User: What is the target, and where does the binder sit?

Model: It is a secreted protein from Salmonella enterica. The site is mostly helical and mixes acidic, polar and hydrophobic side chains.

User: The target sequence is MTLRYPALLTPLLMMFAFSVHGEPPLPQDVQHFLSNAEMCQHLAGEWDSSLPEEDKKDIEKGINTWCPPAKKALPGLREKYKENKEIIKKLSEYDF

The starting 88-residue minibinder is GPRLFLMLTVQADSAEEALEKALAEIQKALPDARLSARLVKKESEDRLTFQVIADFPDGEATYLRVRIWKASLGNYNITVQSHSEPDQ

How are swaps judged?

Model: Each round modifies the best design so far, the reference, and is compared with it. All structures and binding changes are computed, with no measurement to confirm them.

User: What does Asn77→Val + Gln81→Lys do?

Model: On one binder strand, Asn77 rests against target Met39, while Gln81 grazes target Glu46 and Ile59. The pair is predicted to bind worse and is dropped. No reliable pose emerges to explain why.

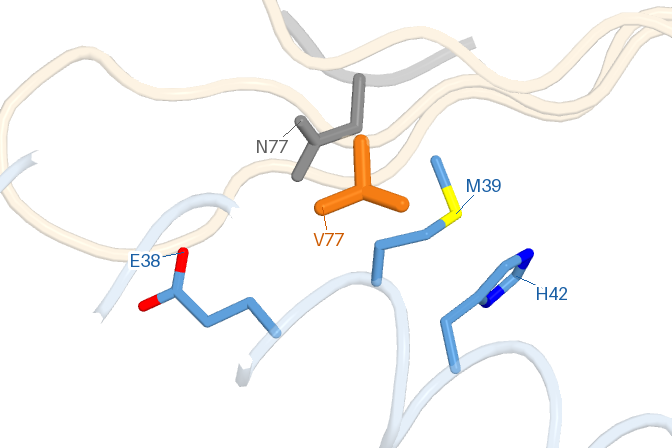
Asn77→Val, with the old side chain gray, the new one orange, and target Glu38, Met39 and His42 blue. The close-ups each come from a single predicted structure, whose polar contacts are dashed; the description keeps to bonds found in a majority of the models.

User: And Ala71→Lys?

Model: This loop alanine lightly touches target Glu38. Lysine is predicted to diminish binding, so alanine stays. The pose is uncertain, but a long side chain may fit poorly here despite the nearby acid.

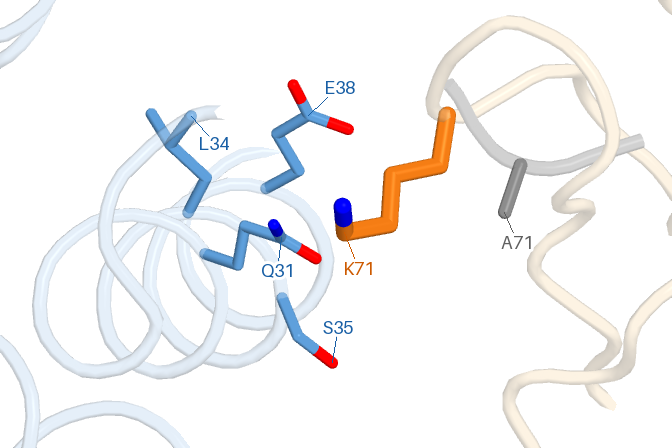
Ala71→Lys beside target Leu34, Ser35 and Glu38.

User: What about Arg3→Phe + Asn77→Tyr?

Model: Arg3, in a binder loop, forms salt bridges with target Glu54, Asp55 and Asp58; Asn77 meets target Met39. The combination is predicted to be deleterious and is discarded. Its placement is unclear, though phenylalanine cannot pair with those acids, a plausible cost.

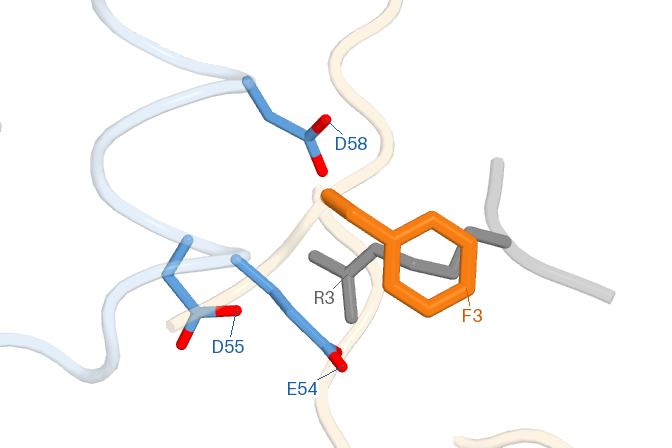
Arg3→Phe overlaid on the reference pose, near target Glu54, Asp55 and Asp58.

User: How does Arg67→Asn + Gln81→Asn fare?

Model: Strand residue Arg67 lies against target His42 and pairs with Glu46, which binder Gln81 skims. The change is predicted to be neutral, and the reference stands. Asn67 keeps only the His42 contact and Asn81 remains marginal, suggesting that this salt bridge is dispensable.

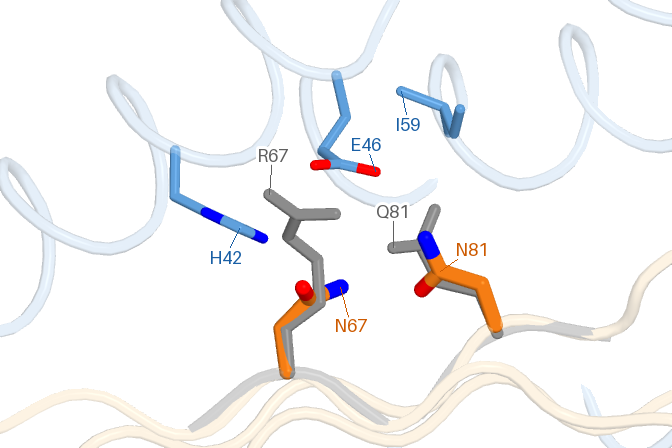
Arg67→Asn + Gln81→Asn near target His42, Glu46 and Ile59, with the old binder superimposed.

User: And Arg67→Met + Gln81→Arg?

Model: Starting from those same contacts, this pair is predicted to bind better and becomes the reference. Met67 lies against target His42 and Glu46, while Arg81 forms a salt bridge with Glu46 and leans on target Ile59. Binder Met7 loses touch with target Gly62. Arginine's reach and charge probably help at position 81, though neither swap is tested alone.

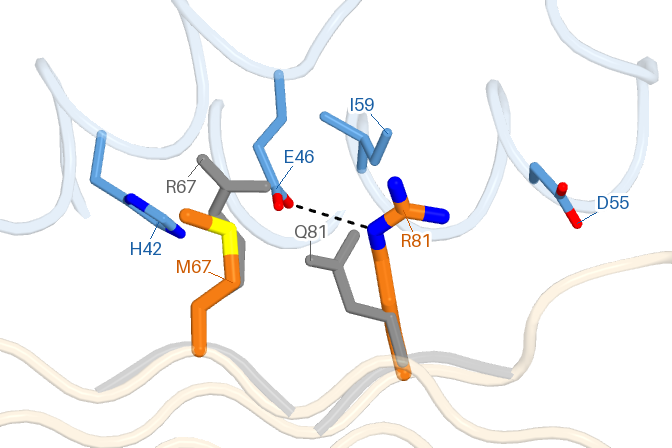
Arg67→Met + Gln81→Arg near target His42, Glu46 and Ile59, with the old binder superimposed.

User: What happens with Ser72→Thr?

Model: This loop serine makes hydrogen bonds to target Glu38, including through the backbone. Threonine is predicted to bind far worse and is rejected. Without a dependable pose, crowding of the loop by its extra methyl group is only a guess.

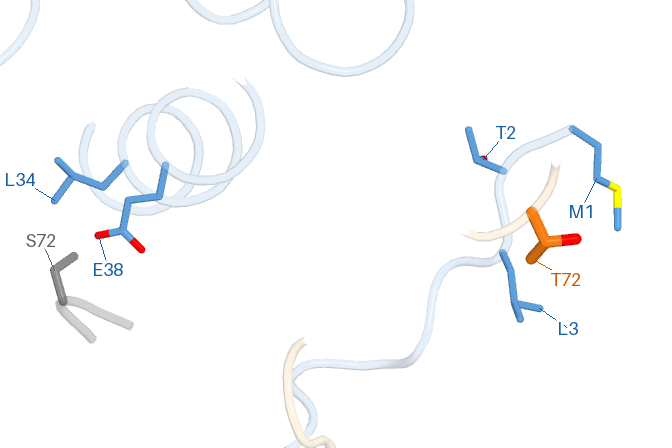
Ser72→Thr overlaid on the reference pose, near target Leu34 and Glu38.

User: And Leu8→Pro + Arg65→Pro?

Model: Both sit in binder strands, Leu8 brushing target Met39 and Arg65 pairing with target Glu46. The swaps are predicted to be strongly deleterious, and neither is kept. The pose is unresolved; proline lacks a backbone NH and may disrupt the sheet, besides removing the salt bridge.

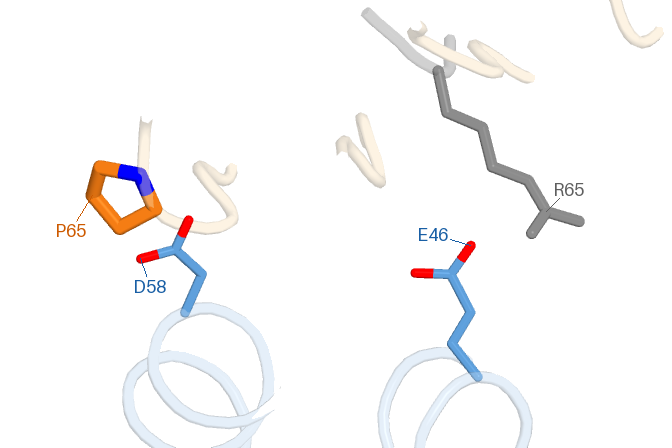
Arg65→Pro overlaid on the reference pose, near target Glu46 and Asp58.

User: What about Arg3→Lys + Glu25→Leu?

Model: Arg3 engages the target's acidic cluster, while Glu25, on the binder's helix, has no lasting contact. This variant is predicted to bind much worse and is dropped. Its contacts are uncertain. Lysine may bridge several acids less well than arginine's broad guanidinium group, but the helix swap could also matter.

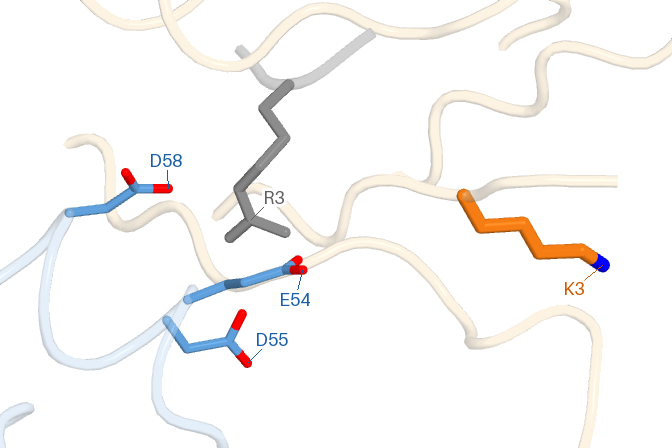
Arg3→Lys overlaid on the reference pose, near target Glu54, Asp55 and Asp58.

User: And Arg3→His + Phe5→Tyr + Met67→Arg + Asn75→Tyr?

Model: Besides Arg3's salt bridges, strand residue Phe5 touches target Asp58 and Gly62, Met67 touches target His42 and Glu46, and Asn75 has no steady partner. The set is predicted to diminish binding sharply, so the reference holds. No trustworthy pose results, but a mostly uncharged histidine probably serves the acids poorly.

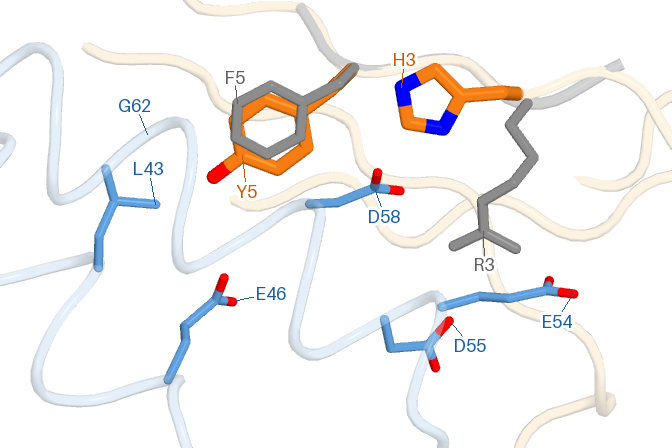
Arg3→His + Phe5→Tyr overlaid on the reference pose, near target Glu54, Asp55, Asp58 and Gly62.

User: How about Glu25→Val + Arg81→Glu?

Model: Glu25 lacks a stable target contact, whereas Arg81 meets target Glu46 and Ile59. Predicted to bind far worse, the pair is discarded. The geometry is unsettled, but repulsion between binder Glu81 and target Glu46 is a likely contributor.

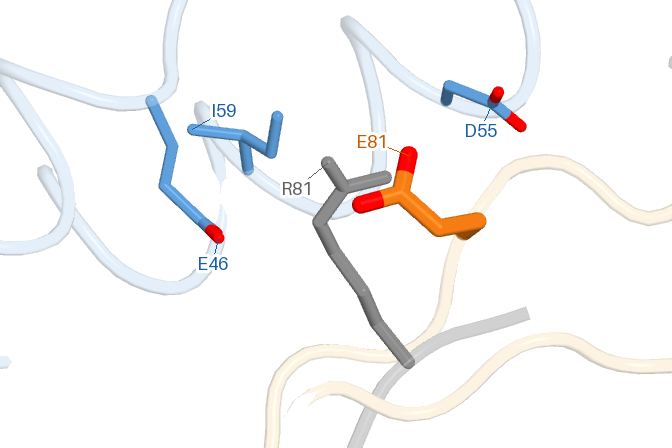
Arg81→Glu overlaid on the reference pose, near target Glu46, Asp55 and Ile59.

User: And Phe5→Leu + Glu25→Arg?

Model: Only Phe5 steadily touches the target, at Asp58 and Gly62. The variant is predicted to bind about as well and is not adopted. Leu5 rests against target Lys61 instead, and Arg25 finds no partner. Another hydrophobic side chain seems tolerable at position 5.

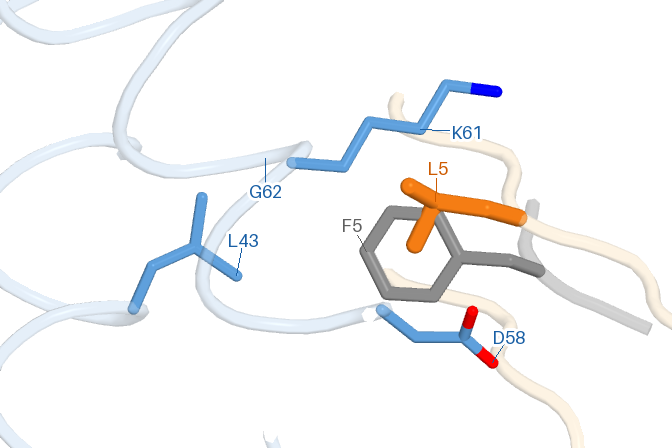
Phe5→Leu beside target Leu43, Asp58, Lys61 and Gly62.

User: What does Phe5→Glu do?

Model: Replacing that same ring over target Asp58 and Gly62 is predicted to be deleterious, so phenylalanine stays. Glu5 sits close to Asp58, and their like charges probably repel. Elsewhere, binder Thr79 gains contact with target Met39, while Met67 loses target Glu46.

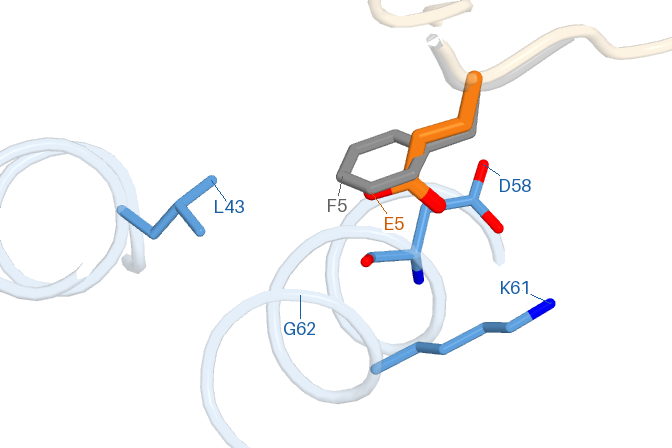
Phe5→Glu beside target Leu43, Asp58, Lys61 and Gly62.

User: And Gln11→Arg + Arg65→Tyr + Arg81→Asn + Ser84→Met?

Model: Gln11 has no steady contact, Arg65 and Arg81 pair with target Glu46, and loop residue Ser84 touches target Pro52 and hydrogen-bonds to Asp55. Together the swaps are predicted to diminish binding greatly and are rejected. No clear pose emerges; removing both arginines from Glu46 may be costly.

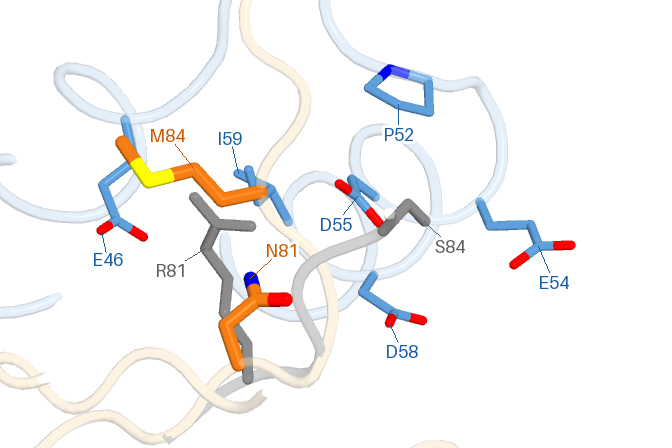
Arg81→Asn + Ser84→Met overlaid on the reference pose, near target Glu46, Pro52, Asp55 and Ile59.

User: What about Met7→Pro + Gln51→Glu + Met67→Arg + Leu73→Tyr?

Model: Strand residue Met7 touches target Met39, Leu43 and Trp66, and Gln51 has no regular partner. Met67 meets target His42 and Glu46, and loop residue Leu73 meets target Gln31. The set is predicted to boost binding and becomes the reference.

Pro7 retains Met39 and Trp66, Arg67 retains His42, and Glu51 stays unengaged. Tyr73 covers target Leu34, Ser35 and Glu38, hydrogen-bonding to Ser35. Binder Thr79 gains target Met39, while Ser84 releases target Pro52 and Asp55. Broader coverage of the helix around Ser35 may help, but no swap can be singled out.

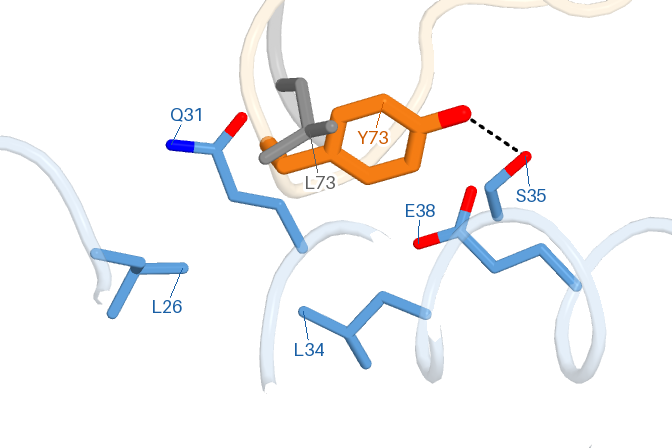
Leu73→Tyr beside target Gln31, Leu34, Ser35 and Glu38.

User: And Gly1→Gln + Phe5→Leu + Ala71→Ser + Tyr73→Leu?

Model: Gly1 makes no lasting contact, and Phe5 now touches target Leu43, Asp58, Ile59 and Gly62. Ala71 grazes target Glu38, and Tyr73 has the contacts just described. The variant is predicted to bind far worse and is dropped. With no credible pose, the cause stays open.

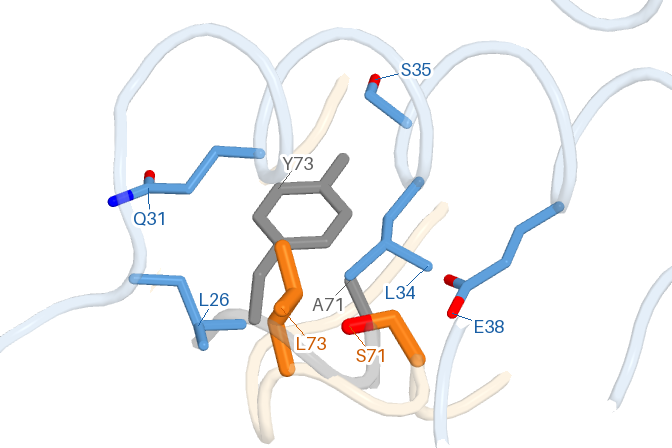
Tyr73→Leu + Ala71→Ser beside target Gln31, Leu34, Ser35 and Glu38.

User: How does Tyr73→Leu + Glu85→Arg fare?

Model: Tyr73 covers target Leu34, Ser35 and Glu38; loop residue Glu85 has no steady partner. The pair is predicted to be strongly beneficial and is carried forward.

Leu73 only brushes target Glu23, and Arg85 makes no stable contact. However, binder Ala71 settles against target Ser35, Asn75 hydrogen-bonds to target Gln31, and Asn77 bonds to Ser35's backbone. Binder Ser72 loses its bonds to target Glu38, and Phe5 loses target Gly62. The loop may reseat, and added positive charge may suit the acidic site, but the swapped residues' own contacts do not explain the gain.

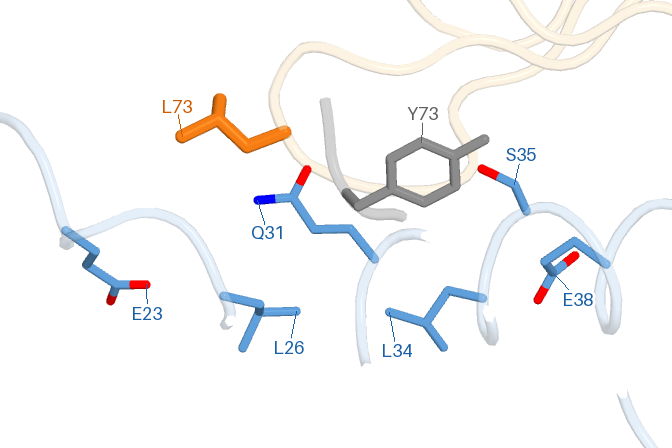
Tyr73→Leu beside target Glu23, Gln31, Leu34, Ser35 and Glu38.

User: And Ala71→Pro?

Model: Ala71 now rests on target Ser35 and Glu38. Proline is predicted to boost binding and is kept. It preserves both contacts and adds target Leu34, so its compact ring probably fills space there and may stiffen the loop.

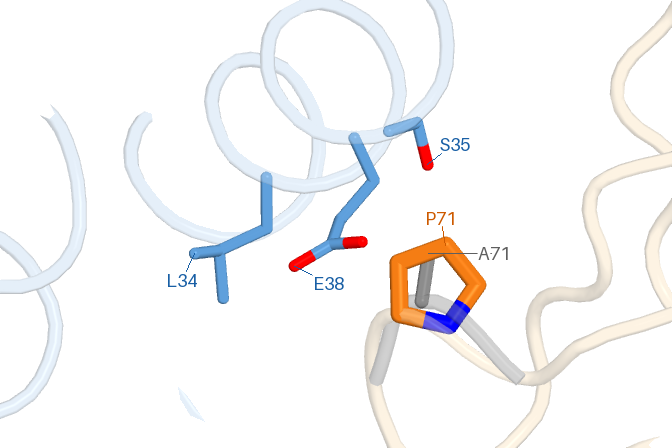
Ala71→Pro beside target Leu34, Ser35 and Glu38.

User: Which design is best overall?

Model: The one carrying Met7→Pro + Gln51→Glu + Ala71→Pro + Gln81→Arg + Glu85→Arg, with positions 67 and 73 back at their original residues. It is predicted to bind far better than the start, with a confidently modelled interface.

Its sequence is GPRLFLPLTVQADSAEEALEKALAEIQKALPDARLSARLVKKESEDRLTFEVIADFPDGEATYLRVRIWKPSLGNYNITVRSHSRPDQ

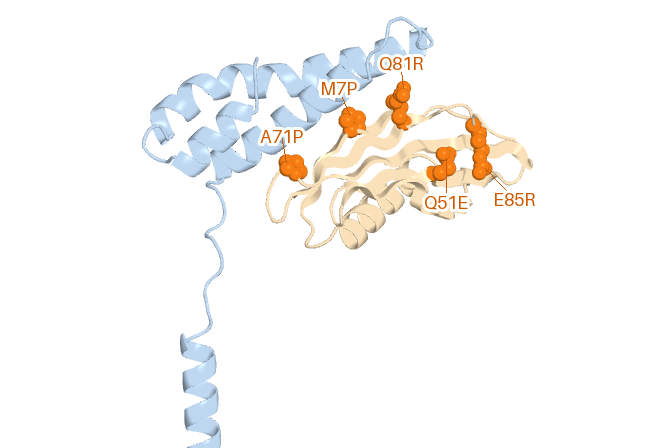
The final complex, with the target pale blue, the binder pale orange, and side chains that differ from the start as orange spheres.

User: What does this target want from a binder?

Model: The predictions favor arginines facing its acids: binder Arg3 at target Glu54, Asp55 and Asp58, and Arg81 at target Glu46, supported by the more replaceable Arg67.

They also favor hydrophobic packing along the helices. Binder Phe5 lies over target Leu43 and Ile59, Pro7 against target Met39 and Trp66, the never-varied Trp69 against target Met39 and His42, and compact Pro71 beside target Leu34. Small polar binder residues Asn75, Asn77 and Thr79 add hydrogen bonds to target Gln31, Ser35 and His42, respectively.

In the backgrounds tried, the predictions disfavor glutamate at binder position 5, lysine at 71 and threonine at 72. Combined swaps also argue, less directly, against replacing Arg3, placing an acid at 81, or putting prolines at 8 and 65.